# Designing a nanobody against the IS66 accessory protein TnpB

The target is the IS66 family insertion sequence element accessory protein TnpB from a Polyangiaceae bacterium.

Target sequence: MLDLFIPRQINKVLIYPKPISMRWGTTRLRSFCADTLGVEPQPDMAFLFTNKKQDTLLLYLVSEDGDQTLMKKLDRGAFMVPTAQPDGPPFVSVRRSALSKLFR

Starting nanobody, numbered sequentially like the target: EVQLQASGGGFVQPGGSLRLSCAASGATSDIEYAGWFRQAPGKEREFVSAIILFGSEIHYYADSVKGRFTISRDNSKNTVYLQMNSLRAEDTATYYCAWGPDYGVSGDYRYWGQGTQVTVSS

Here is the predicted structure of the unmutated complex.
């Protein structure tokens, strides 16, 4: 179901299961990853965020020359985000090859 | 299937150190992440630390242990360690290791080791 472009260098996706504003820029996204998620962004990882309706995905990633966001809005339906464990990290980490199992 | 063997618990005085080990065998594919949990008598199990093993490693710690505990793995990626320094009485618990499945959804710990007892007492 999910058809999301993810650059080839990305090996894992960290999914934040709570909504954020889709208007956040890269500076705020970077500090959120580092400060709230506790993960310094690396070139082989991407961060996946969604809005309250779960009809918009925001993918945040870094590269050697900067950082990028990719946004996808569904025409219909909603993304099914995983639930983080209440007593663990505030994100769900997913290997690139396993993304299709989560977004069916 | 994966079988986990946890070891390294024991008795130690406050301020002391222990290193826990969790050795995995039987895996036919990559394990995405591993974690340590602990449970004291009369308390709910609580998260201690996690390591995400594929790609750039992510090391995550509960606030209560950050700066004192270090999670790591060996070169073969079959053993995960928890180095516990500056131990306190509040760290007394049975410690459990757990490993995630090969399709890499964190928080889905399919395999659990037997507990190892850590007792911090003067």
């Amino acid at each position: 179901m999910l058809d999301l472009f993810i650059p080839r260098q990305i090996n894992k996706v960290l999914i934040y299961p709570k909504p954020i504003s889709m208007r956040w820029g890269t500076t705020r996204l970077r500090s959120f990853c580092a400060d709230t998620l506790g993960v310094e962004p690396q070139p082989d990882m991407a961060f996946l965020f969604t809005n309250k309706k779960q009809d918009t995905l925001l993918l945040y990633l870094v590269s050697e020359d900067g950082d990028q966001t990719l946004m996808k809005k569904l025409d219909r339906g909603a993304f099914m985000v995983p639930t983080a464990q209440p007593d663990g990290p505030p994100f769900v980490s997913v290997r690139r090859s396993a993304l299709s199992k989560l977004f069916r | 299937e994966v079988q986990l063997q946890a070891s390294g618990g024991g008795f130690v005085q406050p301020g002391g150190s222990l290193r826990l080990s969790c050795a995995a065998s039987g895996a036919t594919s990559d394990i995405e992440y591993a974690g340590w949990f602990r449970q004291a008598p009369g308390k709910e199990r609580e998260f201690v630390s996690a390591i995400i093993l594929f790609g750039s490693e992510i090391h995550y710690y509960a606030d209560s242990v950050k700066g004192r505990f270090t999670i790591s793995r060996d070169n073969s990626k079959n053993t995960v360690y928890l180095q516990m320094n500056s131990l306190r009485a509040e760290d007394t618990a049975t410690y459990y290791c757990a490993w995630g499945p090969d399709y890499g959804v964190s928080g889905d710990y399919r395999y659990w080791g037997q507990g190892t007892q850590v007792t911090v007492s003067s």

Every structure here, and every gain, loss or tie in binding, is a computational estimate rather than a measurement.

## Round 1

Incorporating E to N at position 32 and I to N at position 52 is predicted to reduce affinity sharply, so the starting design remains the incumbent, the best so far. The binder's E32, in CDR1, forms a salt bridge with target R95, while I52, in CDR2, rests against target K12, F91 and S93. The variant has no reliable docked structure. Asparagine supplies neither the charge nor the nonpolar surface, and either loss could matter.

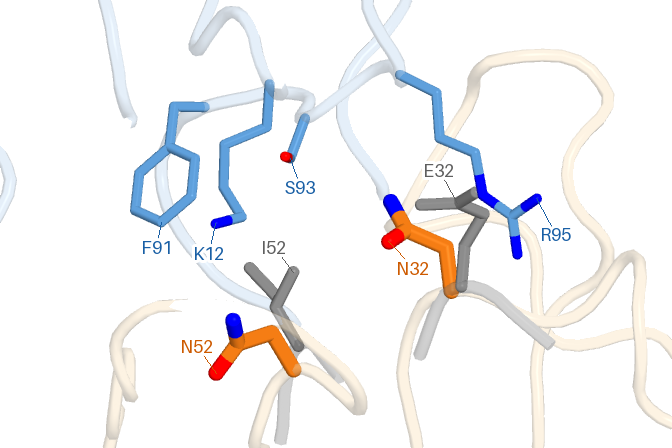
E32N and I52N near target K12, F91, S93 and R95, with old side chains gray, new ones orange and target residues blue. Throughout, dashed lines are the polar contacts of just the one model drawn; the text follows the consensus of the predictions, so the two can differ.

## Round 2

Relative to the incumbent, I to S at position 58 with Y to F at position 103 greatly weakens the predicted association. The binder's I58 sits against target K12, L14, V39 and M45, a largely hydrophobic patch, whereas its Y103, in CDR3, only grazes the target. The variant cannot be placed with confidence. Putting a small polar serine on that patch is the likelier cause, though the replacements are not tested separately.

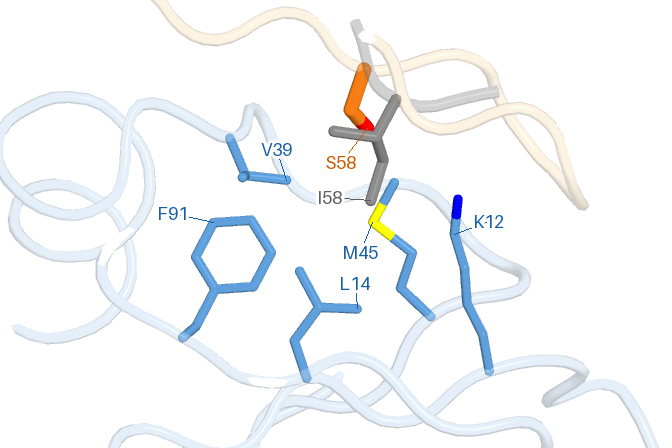
I58S beside target K12, L14, V39, M45 and F91.

## Round 3

The expectation is that I to L at position 58 with S to H at position 106 weakens binding severely. Again, no dependable pose emerges. Leucine is as hydrophobic as isoleucine but branches differently, so the target's L14, V39 and M45 may demand a particular shape. Alternatively, histidine may be too bulky where the binder's S106 lies against target V92.

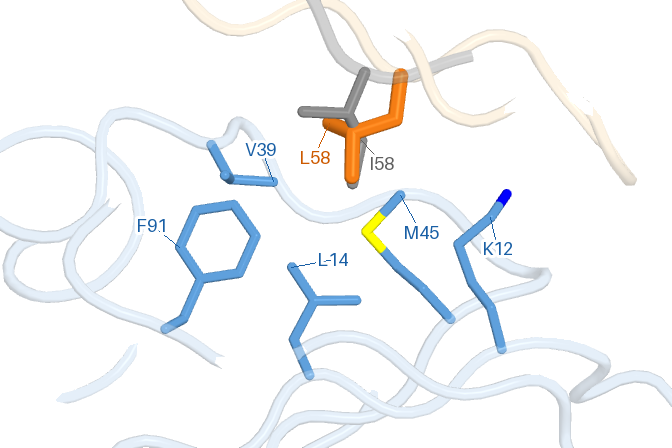
I58L beside target K12, L14, V39, M45 and F91.

## Round 4

Applied to the incumbent, E to L at position 32 with D to S at position 108 is computed to be about binding-neutral and is not kept. Leucine gives up the salt bridge and only brushes target R95, while neither residue at 108 makes a lasting contact. Elsewhere, the binder's G104 gains a backbone hydrogen bond with target R95, and its F54 and V105 meet target S93 and V94. These gains may offset the lost salt bridge.

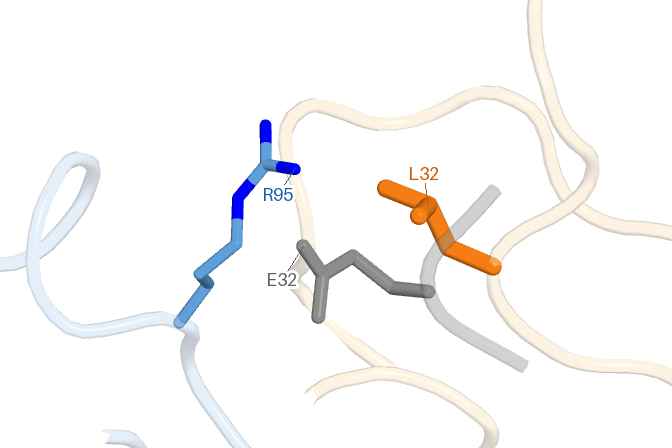
E32L next to target R95.

## Round 5

Two replacements are made: F to H at position 54 and S to L at position 106. The predicted outcome is a decline in binding. The binder's H54 keeps the backbone hydrogen bond to target K12 and the contact with R95, but loses N11. L106 trades target V92 for P89 and F91, while the binder's Y60 loses its hold on F91. Leucine may be displacing a useful framework contact, a cost that new contacts from binder E32 and Y33 to target S93 apparently fail to cover.

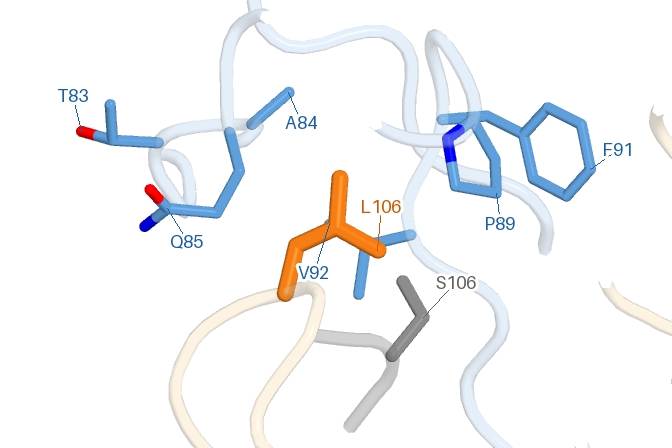
S106L near target T83, A84, Q85, P89, F91 and V92, with the old binder overlaid on the new pose.

## Round 6

When L to W at position 53 and F to G at position 54 are introduced, the complex is predicted to be tighter, and this variant becomes the incumbent. The contacts do not explain the gain. The binder's W53 just reaches target K12, where leucine made no stable contact. G54 gives up phenylalanine's packing on target N11 and R95 and only skims N11 and K12. Glycine may let CDR2 bend more comfortably, but its effect cannot be separated from tryptophan's.

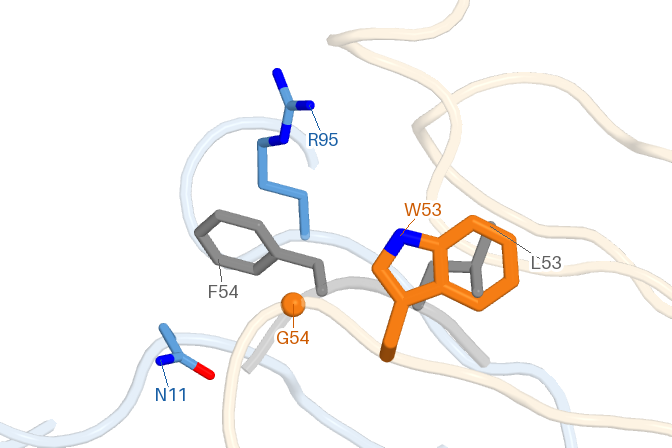
L53W and F54G with target N11 and R95.

## Round 7

Incorporating D to W at position 102 and G to I at position 104 is expected to cut affinity steeply. In the incumbent, D102 lies lightly against target R95, and G104 against target V92, S93 and V94. The variant finds no convincing pose. Two bulky side chains may crowd this stretch of CDR3, and the pair also removes a negative charge near the target's arginine.

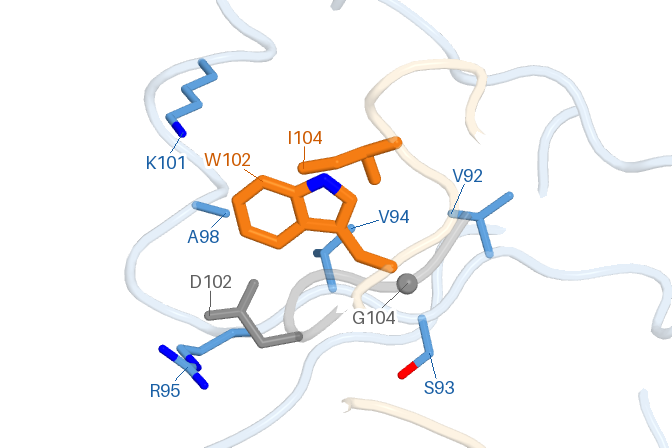
D102W and G104I overlaid on the earlier design's pose, near target V92, S93, V94, R95, A98 and K101.

## Round 8

Relative to the incumbent, E to Y at position 32 with V to W at position 105 strengthens the predicted association, and both are carried forward. The binder's Y32 replaces the salt bridge with packing against target R95, a partner well suited to an aromatic ring. Where V105 rested on target V92 alone, W105 spreads across P82, V92, K101 and L102. Covering more nonpolar surface is a plausible source of the gain, although the two replacements share the credit.

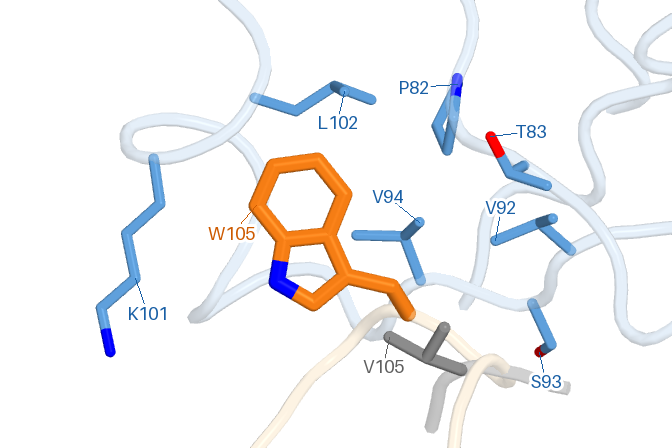
V105W among target P82, T83, V92, S93, V94, K101 and L102.

## Round 9

The estimate is that S to T at position 56 with G to S at position 104 leaves binding essentially unchanged, so the incumbent stays. Threonine retains a hydroxyl and preserves the hydrogen bonds to target K12 and D44, while its packing moves from target Q42 to M45. The binder's S104 remains marginal, near target A98, and its I58 picks up target K12. Keeping the hydrogen bonds probably explains the tolerance.

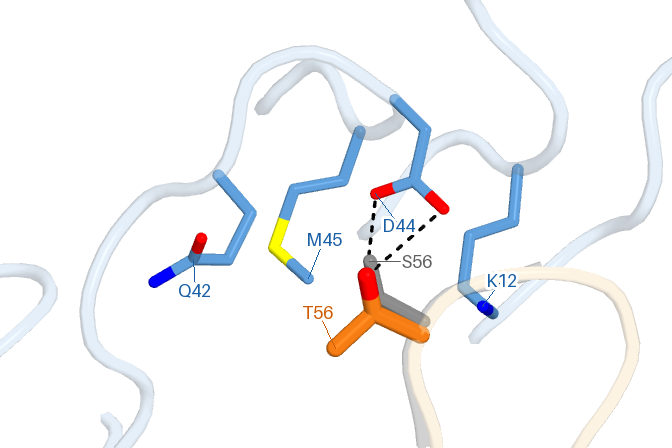
S56T with target K12, Q42, D44 and M45.

## Round 10

Applied to the incumbent, Y to R at position 32 with I to R at position 58 is predicted to disfavor binding heavily. No trustworthy complex is obtained. One arginine would face the target's positively charged R95, and the other would bring a charge onto the target's hydrophobic L14, V39 and M45. Either mismatch could be enough.

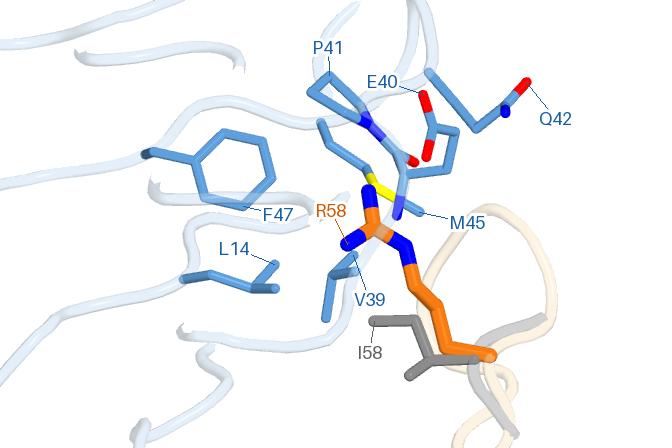
I58R overlaid on the earlier design's pose, near target L14, V39, E40, P41, Q42, M45 and F47.

## Round 11

The binder receives D to S at position 30 and S to Q at position 106. The computed outcome is a decline in binding. In the incumbent, S106 hydrogen-bonds to the backbone of target S93 through both its own backbone and its side chain. Q106 still touches S93 but loses both bonds, suggesting that a short side chain fits better here. The binder's S30 also loses aspartate's faint contact with target R95, and a new contact between binder Y103 and target K101 does not appear to compensate.

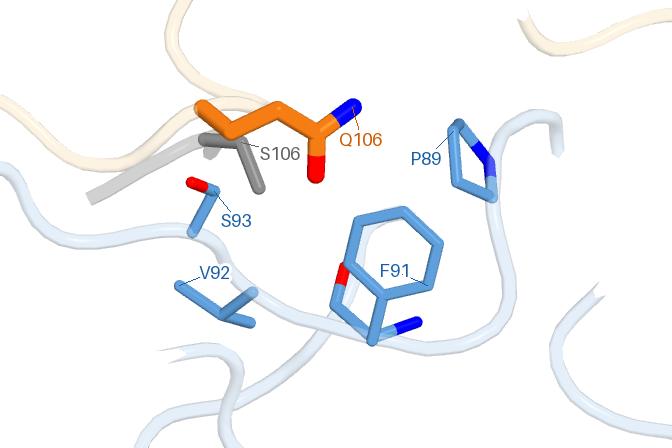
S106Q beside target P89, F91, V92 and S93.

## Round 12

When G to H at position 107 and D to S at position 108 are introduced, the modelled complex is about as tight as before, and neither is kept. The binder's G107 and D108 each hydrogen-bond to target Q85. Their successors only graze it, with H107 also brushing target V92. Bonds to this loop seem to contribute little, perhaps because water can take their place.

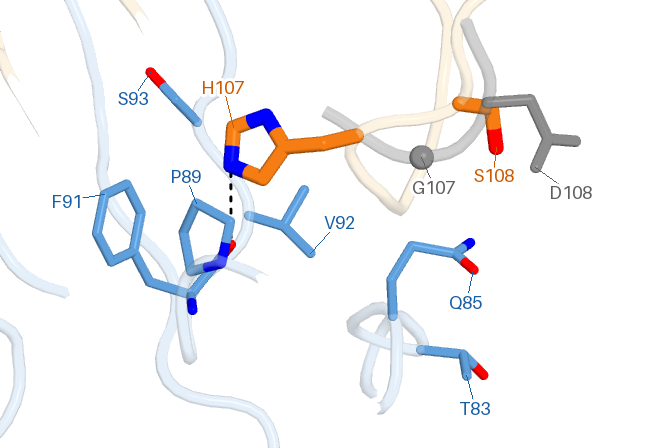
G107H and D108S near target T83, Q85, P89, F91, V92 and S93.

## Round 13

Incorporating S to D at position 56 and W to I at position 105 is predicted to lower affinity drastically. The variant has no credible pose. Aspartate would put a negative charge beside target D44, where serine provides a hydrogen bond. Isoleucine probably cannot span the target surface from P82 to L102 as tryptophan does. Both are reasonable suspects.

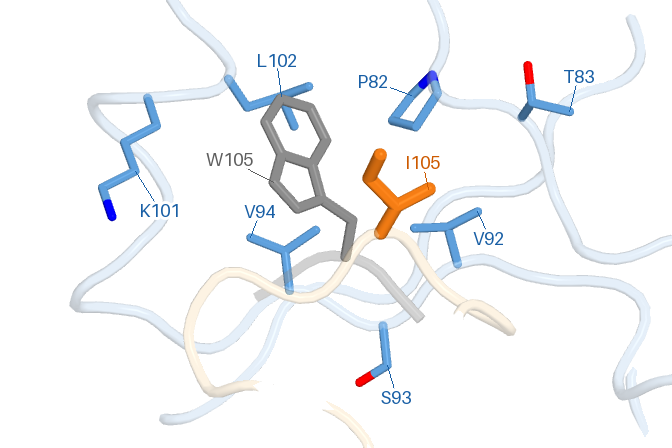
W105I overlaid on the earlier design's pose, among target P82, T83, V92, S93, V94, K101 and L102.

## Round 14

Relative to the incumbent, Y to K at position 32 with D to E at position 108 greatly weakens the computed association. The binder's K32 scarcely reaches target R95, and E108 loses the hydrogen bond to target Q85. The whole pose shifts, with binder F47 leaving target D87 and binder Y60 meeting target G38. Since losing the Q85 bond is tolerated in round 12, repulsion between lysine and R95 is the more likely explanation.

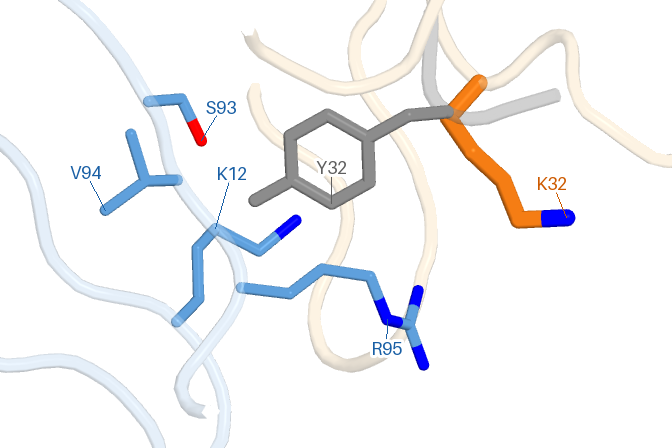
Y32K near target K12, S93, V94 and R95.

## Round 15

The prediction is that I to H at position 52 with S to Y at position 56 weakens binding substantially. The variant's placement is too uncertain to read contacts from. Histidine puts a polar ring where isoleucine meets target F91 and S93. Tyrosine has a hydroxyl, but probably holds it too far out to reproduce serine's hydrogen bond with target D44.

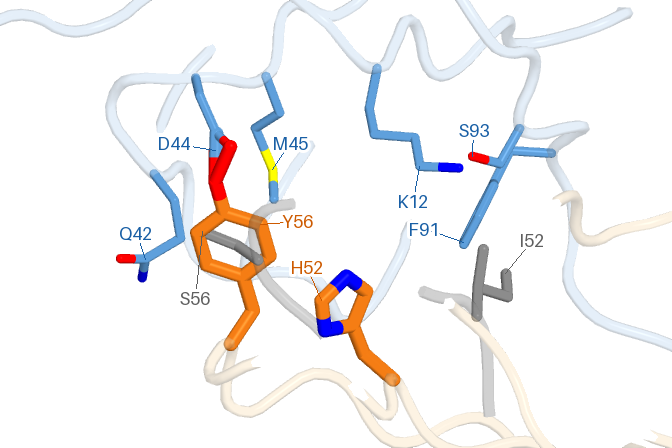
I52H and S56Y with target K12, Q42, D44, M45, F91 and S93.

## Round 16

Applied to the incumbent, Y to L at position 32 with G to D at position 54 is expected to disfavor binding strongly. The contacts offer little explanation. The binder's L32 still lies against target R95, D54 keeps the backbone hydrogen bond that G54 makes to target K12 in the incumbent, and W105 even gains target M80. Losing the aromatic ring may matter, as may introducing a charged, less flexible residue into CDR2.

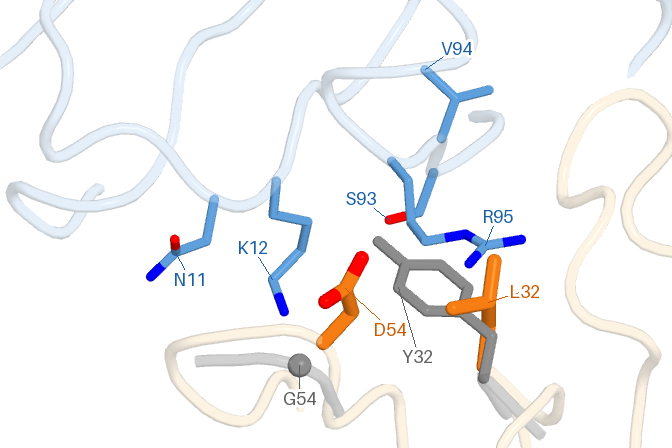
Y32L and G54D near target N11, K12, S93, V94 and R95.

## Round 17

The replacements are Y to H at position 32 and D to S at position 108. The predicted outcome is no real change, and the incumbent stands. The binder's H32 packs against target R95 as tyrosine does, suggesting that another flat ring can serve. S108 lets go of target Q85, again with no evident penalty.

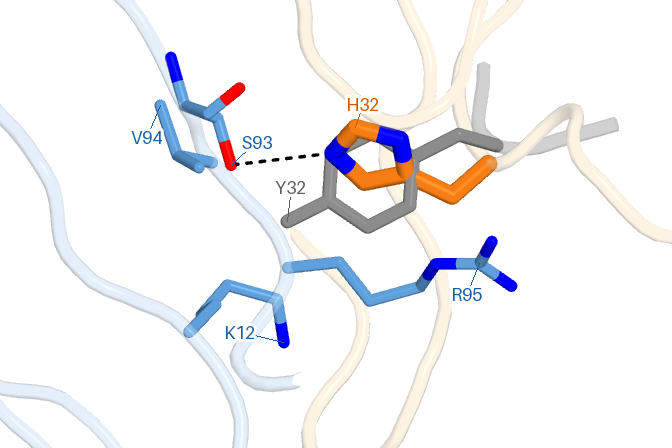
Y32H near target K12, S93, V94 and R95.

## Round 18

When I to L at position 31 and G to S at position 104 are introduced, the complex is predicted to be tighter, and both are kept. The direct contacts explain little: L31 gains only a glancing contact with target R95, and S104 loses glycine's light touch on target V94 and A98. However, the binder's Y32 now reaches target V94 and its I58 reaches target K12, so the benefit may be indirect. S104 also appears in the neutral round 9, which hints at a role for L31 without isolating it.

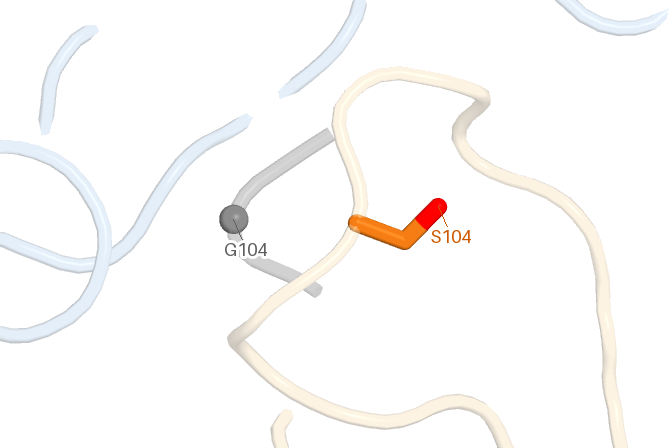
Close-up of G104S with the old binder overlaid on the new pose and no target residue near enough to draw.

## The resulting design

The round 18 variant is the best overall, with a confidently modelled interface and far better predicted binding than the start. It carries I to L at position 31, E to Y at 32, L to W at 53, F to G at 54, G to S at 104 and V to W at 105.

Final sequence: EVQLQASGGGFVQPGGSLRLSCAASGATSDLYYAGWFRQAPGKEREFVSAIIWGGSEIHYYADSVKGRFTISRDNSKNTVYLQMNSLRAEDTATYYCAWGPDYSWSGDYRYWGQGTQVTVSS

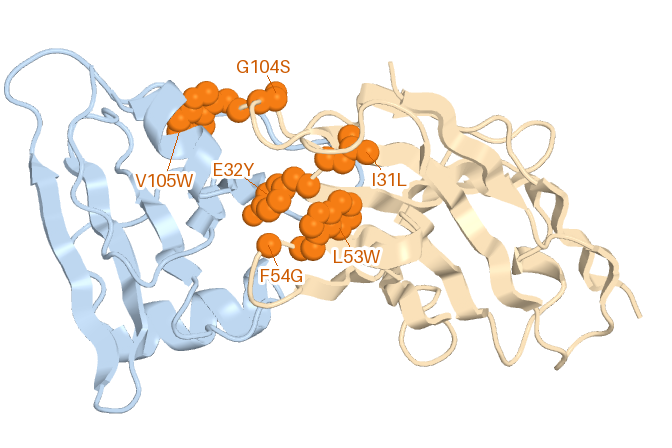
The whole final complex, with the target pale blue, the binder pale orange and side chains that differ from the start as orange spheres.

## What this target wants from a binder

Because replacements come in pairs, preferences at single positions are inferences. The predictions favor a large aromatic residue at binder position 105, where tryptophan finally covers target I15, F79, P82, V94, L102 and F103. They also favor a ring at 32, where tyrosine lies against target K12, S93, V94 and R95 and hydrogen-bonds to S93. The binder's D102 supplies a salt bridge to that same arginine.

In CDR2, the favored arrangement is isoleucine at 52 against target F91 and S93, and isoleucine at 58 against target L14, V39 and M45. Between them sit tryptophan at 53, glycine at 54 with its backbone bonded to target K12, and serine or threonine at 56 bonded to target K12 and D44. The framework's F47 and Y60, never replaced, cover the target loop from D87 to F91.

The predictions argue against positive charge at binder position 32, polar residues at 52 or 58, and aspartate or a bulky ring at 56. They also discourage aspartate at 54, bulk at 102 and 104 together, a smaller residue at 105 and anything larger than serine at 106. Even leucine at 58 deserves caution, whereas 107 and 108 appear comparatively forgiving.